Student: Which surface of the target, a bacterial sortase, does this nanobody cover?

Target: MAPAIGLDVPVVVMGYRIVYIGGVAATDWQVPMQAAGFHEGSAYPGRVGNTVVSGHSSSGAEVFRYLDGLQVGDIVTLYVGDTPYHYTVTQRLIVQEAGASYEQRVQNAQWILPTADERLTLITCWPYPTSTHRLILVARPLR

Starting nanobody: DVQLQASGGGSVQAGGSLRLSCVASQNLSDTNPMGWYRQVPGSQRERVALIIDGSTYYAGSVEGRFTISRDNAKNSIYLQMNNLKPEDSAVYYCRAQAGRSYWGQGTQVTVSS

This is the structural model for those sequences.
Amino acid sequence: MAPAIGLDVPVVVMGYRIVYIGGVAATDWQVPMQAAGFHEGSAYPGRVGNTVVSGHSSSGAEVFRYLDGLQVGDIVTLYVGDTPYHYTVTQRLIVQEAGASYEQRVQNAQWILPTADERLTLITCWPYPTSTHRLILVARPLR
Amino acid sequence: DVQLQASGGGSVQAGGSLRLSCVASQNLSDTNPMGWYRQVPGSQRERVALIIDGSTYYAGSVEGRFTISRDNAKNSIYLQMNNLKPEDSAVYYCRAQAGRSYWGQGTQVTVSS
Repeated sequence: MAPAIGLDVPVVVMGYRIVYIGGVAATDWQVPMQAAGFHEGSAYPGRVGNTVVSGHSSSGAEVFRYLDGLQVGDIVTLYVGDTPYHYTVTQRLIVQEAGASYEQRVQNAQWILPTADERLTLITCWPYPTSTHRLILVARPLR
Repeated sequence: DVQLQASGGGSVQAGGSLRLSCVASQNLSDTNPMGWYRQVPGSQRERVALIIDGSTYYAGSVEGRFTISRDNAKNSIYLQMNNLKPEDSAVYYCRAQAGRSYWGQGTQVTVSS
């Protein structure tokens, strides 16, 4: 187990499956029940790009149960083996999930896309326990 | 809840030195971020120095002049402030993160030219 988000939760590689919505293929990310999930194909910590990690707040081991207590300026650490990668939260947003329009879903999906800068993006359901929204934290490397 | 008590502020001439201390009410480890922030009235609080996992991070304006250190046996961090400038005048706040962030009440540093 590697402590990560000052919340000391394990992180495993997280895959996806293709689902069909109205005959159109879409990606359905498979968030682990007992750990936070590093999105397969997202940037590795320490490299340019968007490192994406998701976790459940209200199901399974609830590894991101208290992620909503992090504010802009708070520190998040990812450990890859014994190597720490330290980040500071620079953006905090709540986006609609339940009942969101197509346009809203497209905008929400942009947060997990590759970026030209190095960043960490953390995602969980919000609020506990109804989970009608997503909490998204964007963090940048401490310098 | 973590209580933080900052001390060591005061008045000093430009070019002088001060050492700030911050004591935490609970045992914290190297994995708990601790640091110093400062605020001038009417401005937002800004990060000055941070220590976590033995790594240190400094604002560009203080790098080379300030040194943060940590003594876990005393539940304390320190900020050695050398070659002080008038623009370093502010209230300095100690911070610790243990899940959420906790703040001390601050200690005033005044640097006169």

Tutor: It covers a patch of strands bearing the target's Gly73, Asp74, Ile75, Tyr79, Pro84 and His86, plus the loop residues Leu142 and Arg143. Numbering is sequential along each chain, without an antibody scheme. All structures and effects on binding here are computed by a model, not measured.

Student: What does Tyr57Glu do in the binder's CDR2?

Tutor: It is predicted to be strongly deleterious. Tyr57 hydrogen-bonds to the target's His86 and lies against Leu142 and Arg143, whereas the mutant finds no reliable placement. A possible charge pair with Arg143 apparently cannot replace the aromatic ring.

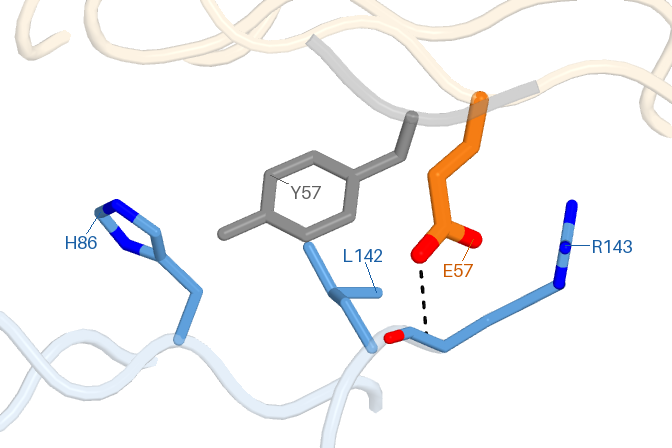
Tyr57Glu beside the target's His86, Leu142 and Arg143, with the old side chain gray, the new one orange and target residues blue. In every panel, a dashed line is a polar contact in that particular model; some don't hold up in repeat predictions, and the text doesn't count them.

Student: And Ser101Gly, in CDR3?

Tutor: The mutant ranks lower. Glycine lacks the hydroxyl that bonded to the target's Asp74, and the binder shifts. Its Arg47 gains hydrogen bonds to Gly73 and Thr88, but its Asp53 stops resting on Tyr79 and Pro84, and its Tyr57 loses the bond to His86.

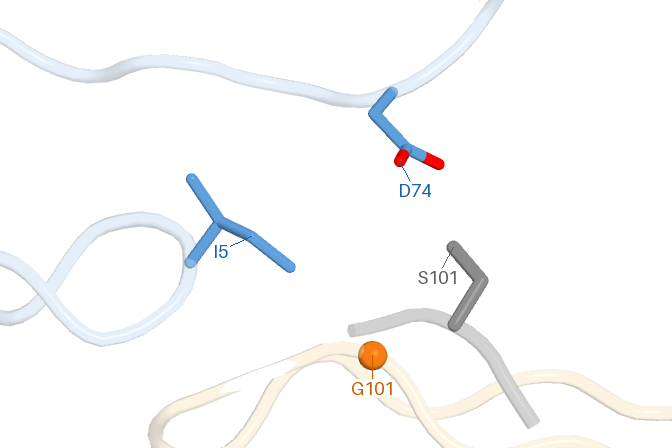
Ser101Gly with the target's Ile5 and Asp74.

Student: What about Pro33Arg, in CDR1?

Tutor: The modelled interface deteriorates sharply. Pro33 sits against the target's Ile75, and with arginine there is no convincing docked arrangement. A long, charged side chain probably suits that nonpolar contact poorly.

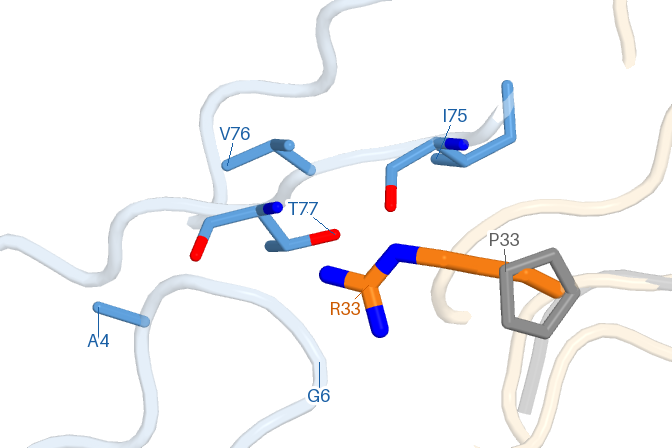
Pro33Arg overlaid on the earlier design's pose, with the target's Ala4, Gly6, Ile75, Val76 and Thr77.

Student: How does Pro33Ser compare with the running best?

Tutor: It is heavily disfavored by the calculation, again without a dependable pose. Serine is small, so bulk cannot be the whole explanation. Proline likely supplies both a nonpolar face for the target's Ile75 and a constraint on the loop.

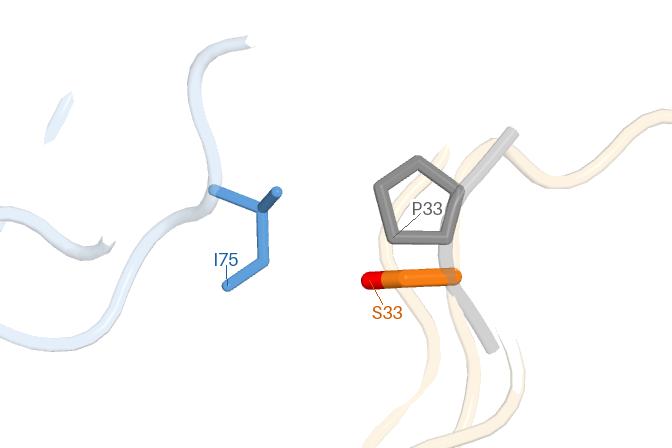
Pro33Ser with the target's Ile75.

Student: What happens with Leu50Val/Asp53Leu, both in CDR2?

Tutor: The pair is predicted to be deleterious. Leu50 covered the target's Ile75 and Leu142, while valine only grazes Leu142. Leucine at 53 still meets Pro84 and His86 but cannot make aspartate's hydrogen bonds to Tyr79 and His86. The binder's Tyr57 loses its bond too. Either replacement could be responsible.

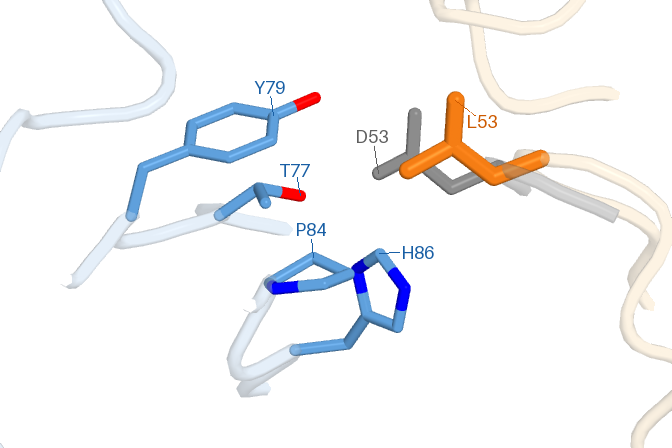
Asp53Leu with the target's Thr77, Tyr79, Pro84 and His86.

Student: And Ile52Val, in the same loop?

Tutor: The modelled interface improves, and this becomes the running best. Both side chains lean on the target's His86, so the contacts don't explain the gain. Perhaps the shorter branch fits more comfortably.

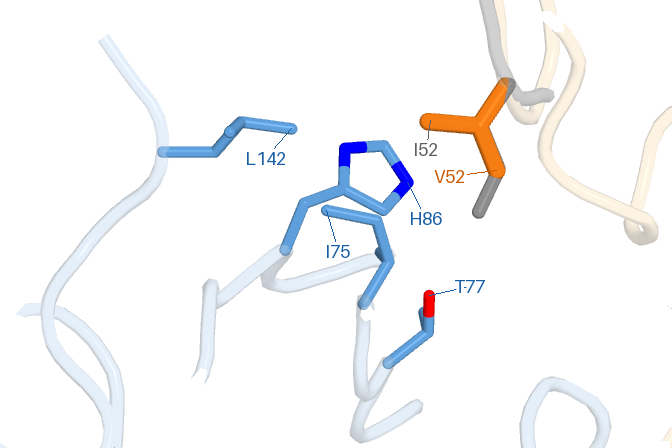
Ile52Val with the target's Ile75, Thr77, His86 and Leu142.

Student: With Val52 in place, what does Arg95Ser do in CDR3?

Tutor: It is predicted to be neutral, so Arg95 stays. Arginine forms a salt bridge with the target's Asp74 and a hydrogen bond to the Gly73 backbone, while serine makes no lasting contact. Those interactions seem to add little here, possibly because water competes for them.

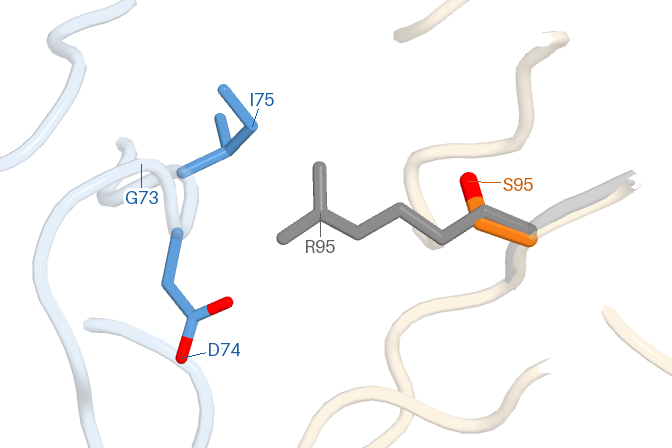
Arg95Ser with the target's Gly73, Asp74 and Ile75.

Student: What about Gly99Ser/Arg100Gly, further along CDR3?

Tutor: This is predicted to be beneficial and becomes the running best. Gly99 only brushed the target's Ile5, Gly6 and Leu70, and Arg100 had no consistent partner. Now Ser99 bonds backbone to backbone with Pro3, and Gly100 does so with Pro3 and Ala4.

The binder's Thr31 also reaches Met1, its Pro33 meets Pro3, and its Tyr57 settles against His86, although Gln97 and Ser101 give up contacts with Asp74. Glycine's flexibility may let the loop lie along the target's N-terminus, but neither replacement can be credited alone.

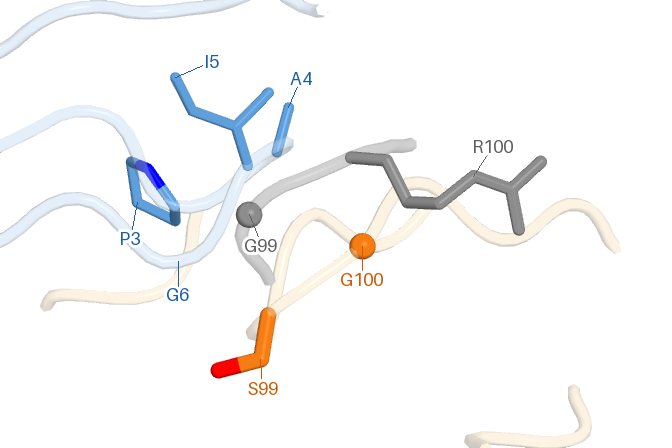
Gly99Ser/Arg100Gly with the target's Pro3, Ala4, Ile5 and Gly6.

Student: From there, how does Asn32Met/Ala98His fare, in CDR1 and CDR3?

Tutor: It ranks lower. Both original residues lightly touch the target's Pro3. Histidine does no more than that, methionine loses touch, and the binder's Gly100 loses its backbone bond to Pro3. The extra bulk may disturb the backbone pairing.

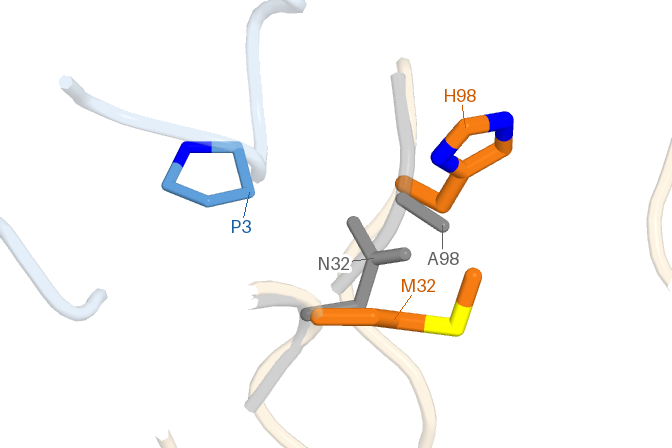
Asn32Met/Ala98His with the target's Pro3.

Student: And Ser101Tyr?

Tutor: The calculation strongly disfavors it. Ser101 by now only skims the target's Ala4. Tyrosine reaches Gly69 and Leu70, but the binder loses Thr31 against Met1, Pro33 against Pro3 and Tyr57's packing on His86. Accommodating the ring seems to cost more elsewhere than it gains.

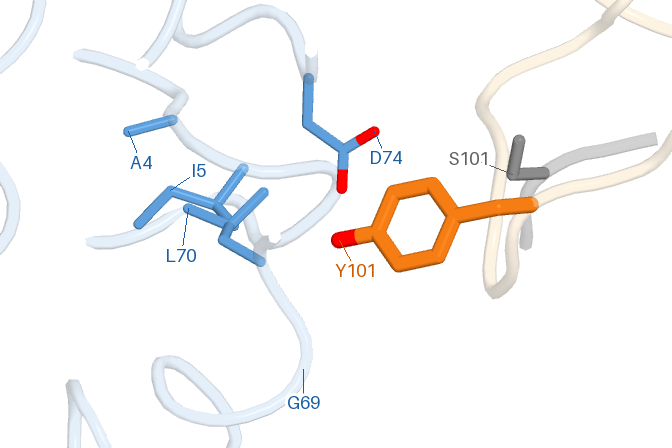
Ser101Tyr with the target's Ala4, Ile5, Gly69, Leu70 and Asp74.

Student: What does Tyr57His/Arg95Lys do?

Tutor: The modelled interface deteriorates. Histidine keeps the target's Leu142 and bonds to the Arg143 backbone, but no longer engages His86. Lysine retains the Asp74 salt bridge without the Gly73 bond. The binder's Gln97 and Ser101 return to Asp74, while contacts with Met1 and Pro3 are lost. Since serine was tolerated at 95 earlier, I suspect position 57, though this mutant doesn't separate them.

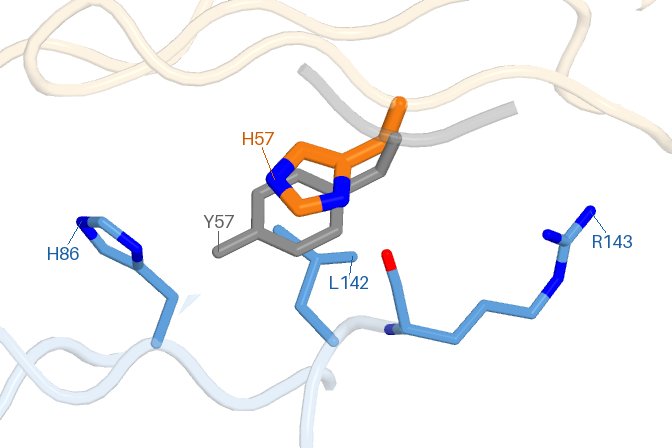
Tyr57His with the target's His86, Leu142 and Arg143.

Student: How about Asp53Glu/Ser55Arg, in CDR2?

Tutor: That mutant ranks below the running best. Glutamate keeps aspartate's packing and its bond to the target's Tyr79, but not the bond to His86. Arginine, like the serine before it, makes only glancing contact. The binder's Tyr57 also comes away from His86, suggesting that the fit around this histidine is sensitive to side-chain length.

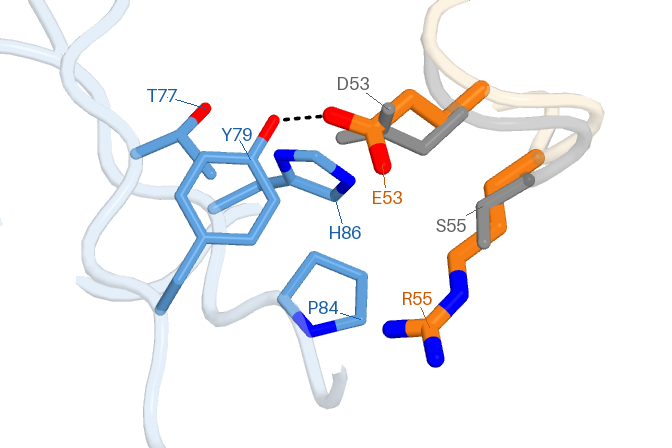
Asp53Glu/Ser55Arg with the target's Thr77, Tyr79, Pro84 and His86.

Student: And Leu50Val/Ala98Asn?

Tutor: The combination is disfavored by the calculation. Valine this time keeps both of the target's Ile75 and Leu142, and Asn98 gains backbone bonds to Ala4 and Gly6. However, the binder's Thr31 leaves Met1, Gln97 leaves Pro3, and Ser99 loses its bond to Pro3. The new pairing may compete with the old one.

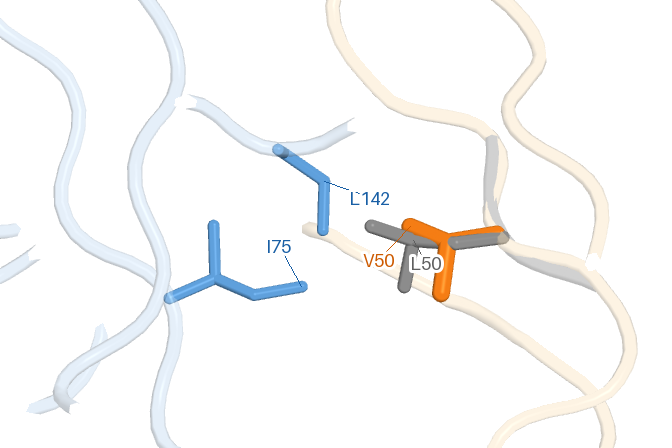
Leu50Val with the target's Ile75 and Leu142.

Student: What is the prediction for Pro33Phe?

Tutor: It ranks far lower. Pro33 now touches both Pro3 and Ile75 of the target, and phenylalanine yields no trustworthy pose. Being nonpolar is evidently not enough, and proline's compact, rigid shape probably matters.

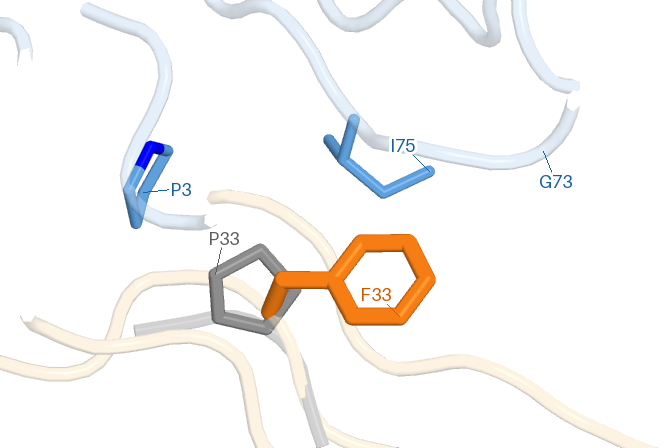
Pro33Phe overlaid on the earlier design's pose, with the target's Pro3, Gly73 and Ile75.

Student: And for Tyr57Met?

Tutor: The modelled interface deteriorates greatly. Tyrosine spanned the target's His86, Leu142 and Arg143, whereas methionine just grazes Leu142. The binder's Arg47 picks up Gly73 and Thr88, but its Asp53 slips off Tyr79 and Pro84, and Thr31 off Met1. Tyrosine's ring and hydroxyl appear to hold the wider interface in position.

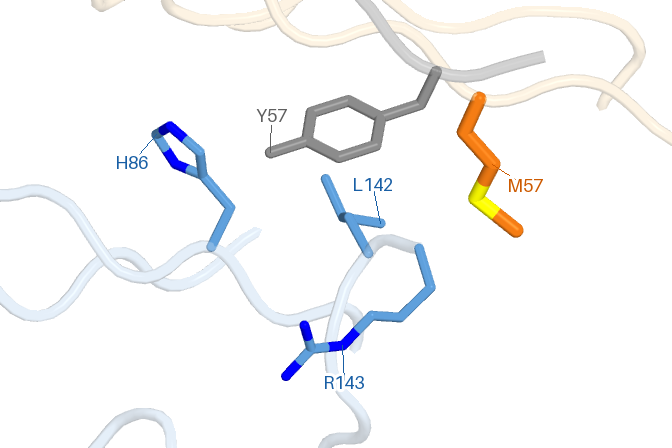
Tyr57Met with the target's His86, Leu142 and Arg143.

Student: How does Arg95Tyr do?

Tutor: It is predicted to be deleterious. Tyrosine hardly reaches the target's Asp74, arginine's salt bridge and Gly73 bond are gone, and the binder's Gly100 loses its bond to Pro3. Serine also gave up arginine's contacts, without penalty, so the ring may be disturbing CDR3, although that comparison used an earlier design.

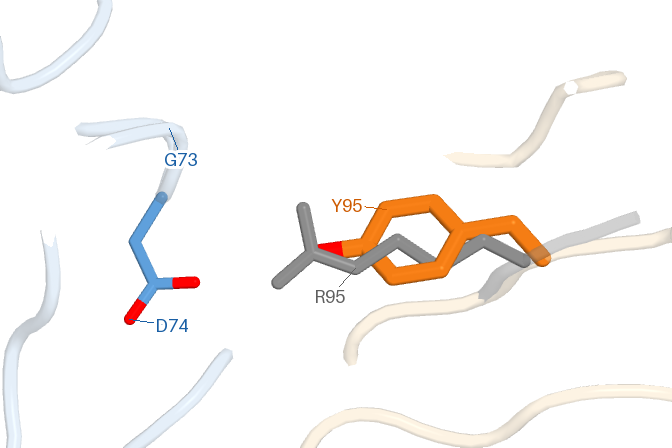
Arg95Tyr with the target's Gly73 and Asp74.

Student: What about Pro33Glu/Gly100Asp?

Tutor: The calculation ranks it much lower, with no credible pose. It removes the proline lying against the target's Pro3 and Ile75, and the glycine paired with Pro3 and Ala4. The other mutants at 33 suggest that losing proline could suffice, so aspartate's own effect is unknown.

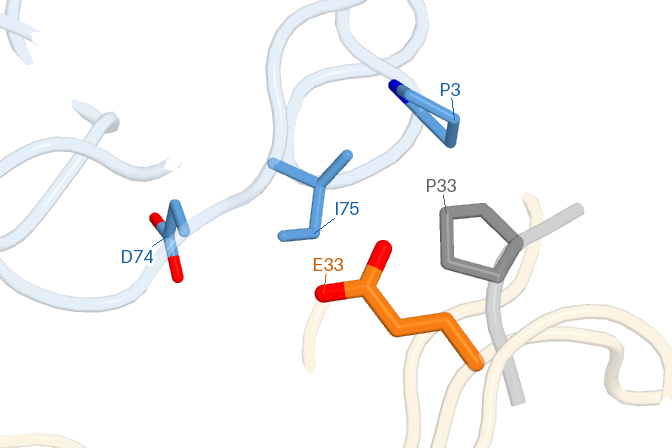
Pro33Glu with the target's Pro3, Asp74 and Ile75.

Student: Which design is best overall?

Tutor: The one carrying Ile52Val/Gly99Ser/Arg100Gly. It ranks far higher than the start, and its predicted interface is moderately confident.

Final nanobody: DVQLQASGGGSVQAGGSLRLSCVASQNLSDTNPMGWYRQVPGSQRERVALIVDGSTYYAGSVEGRFTISRDNAKNSIYLQMNNLKPEDSAVYYCRAQASGSYWGQGTQVTVSS

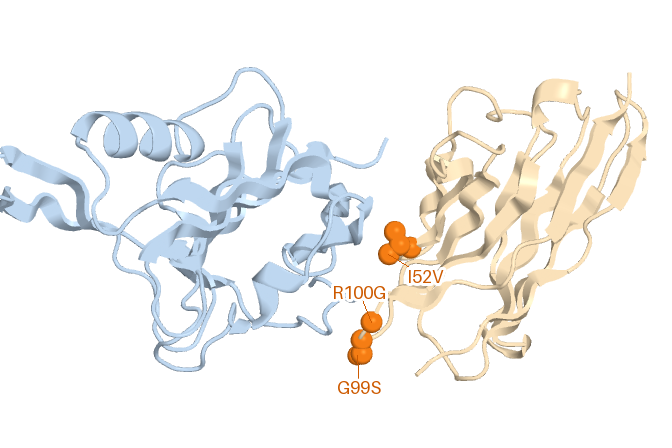
The final complex, with the target pale blue, the binder pale orange and side chains that differ from the start as orange spheres.

Student: So what does this target want from a binder?

Tutor: The predictions most clearly favor proline at binder position 33, against the target's Pro3 and Ile75, and tyrosine at 57, across His86, Leu142 and Arg143. They prefer valine to isoleucine at 52, and favor Ser99 with Gly100, whose backbones pair with the target's N-terminus.

On evidence from paired replacements only, they favor keeping Leu50 over Ile75 and Leu142, and the short Asp53 bonding to Tyr79 and His86. The binder's Gln97, never varied, also holds Ile75, while Arg95's salt bridge looked dispensable in the earlier design.

They disfavor replacing Pro33 or Tyr57, putting tyrosine at 95 or 101, and putting glycine at 101. Above all, they warn against gaining a local contact while loosening the hold on the target's His86 or N-terminus.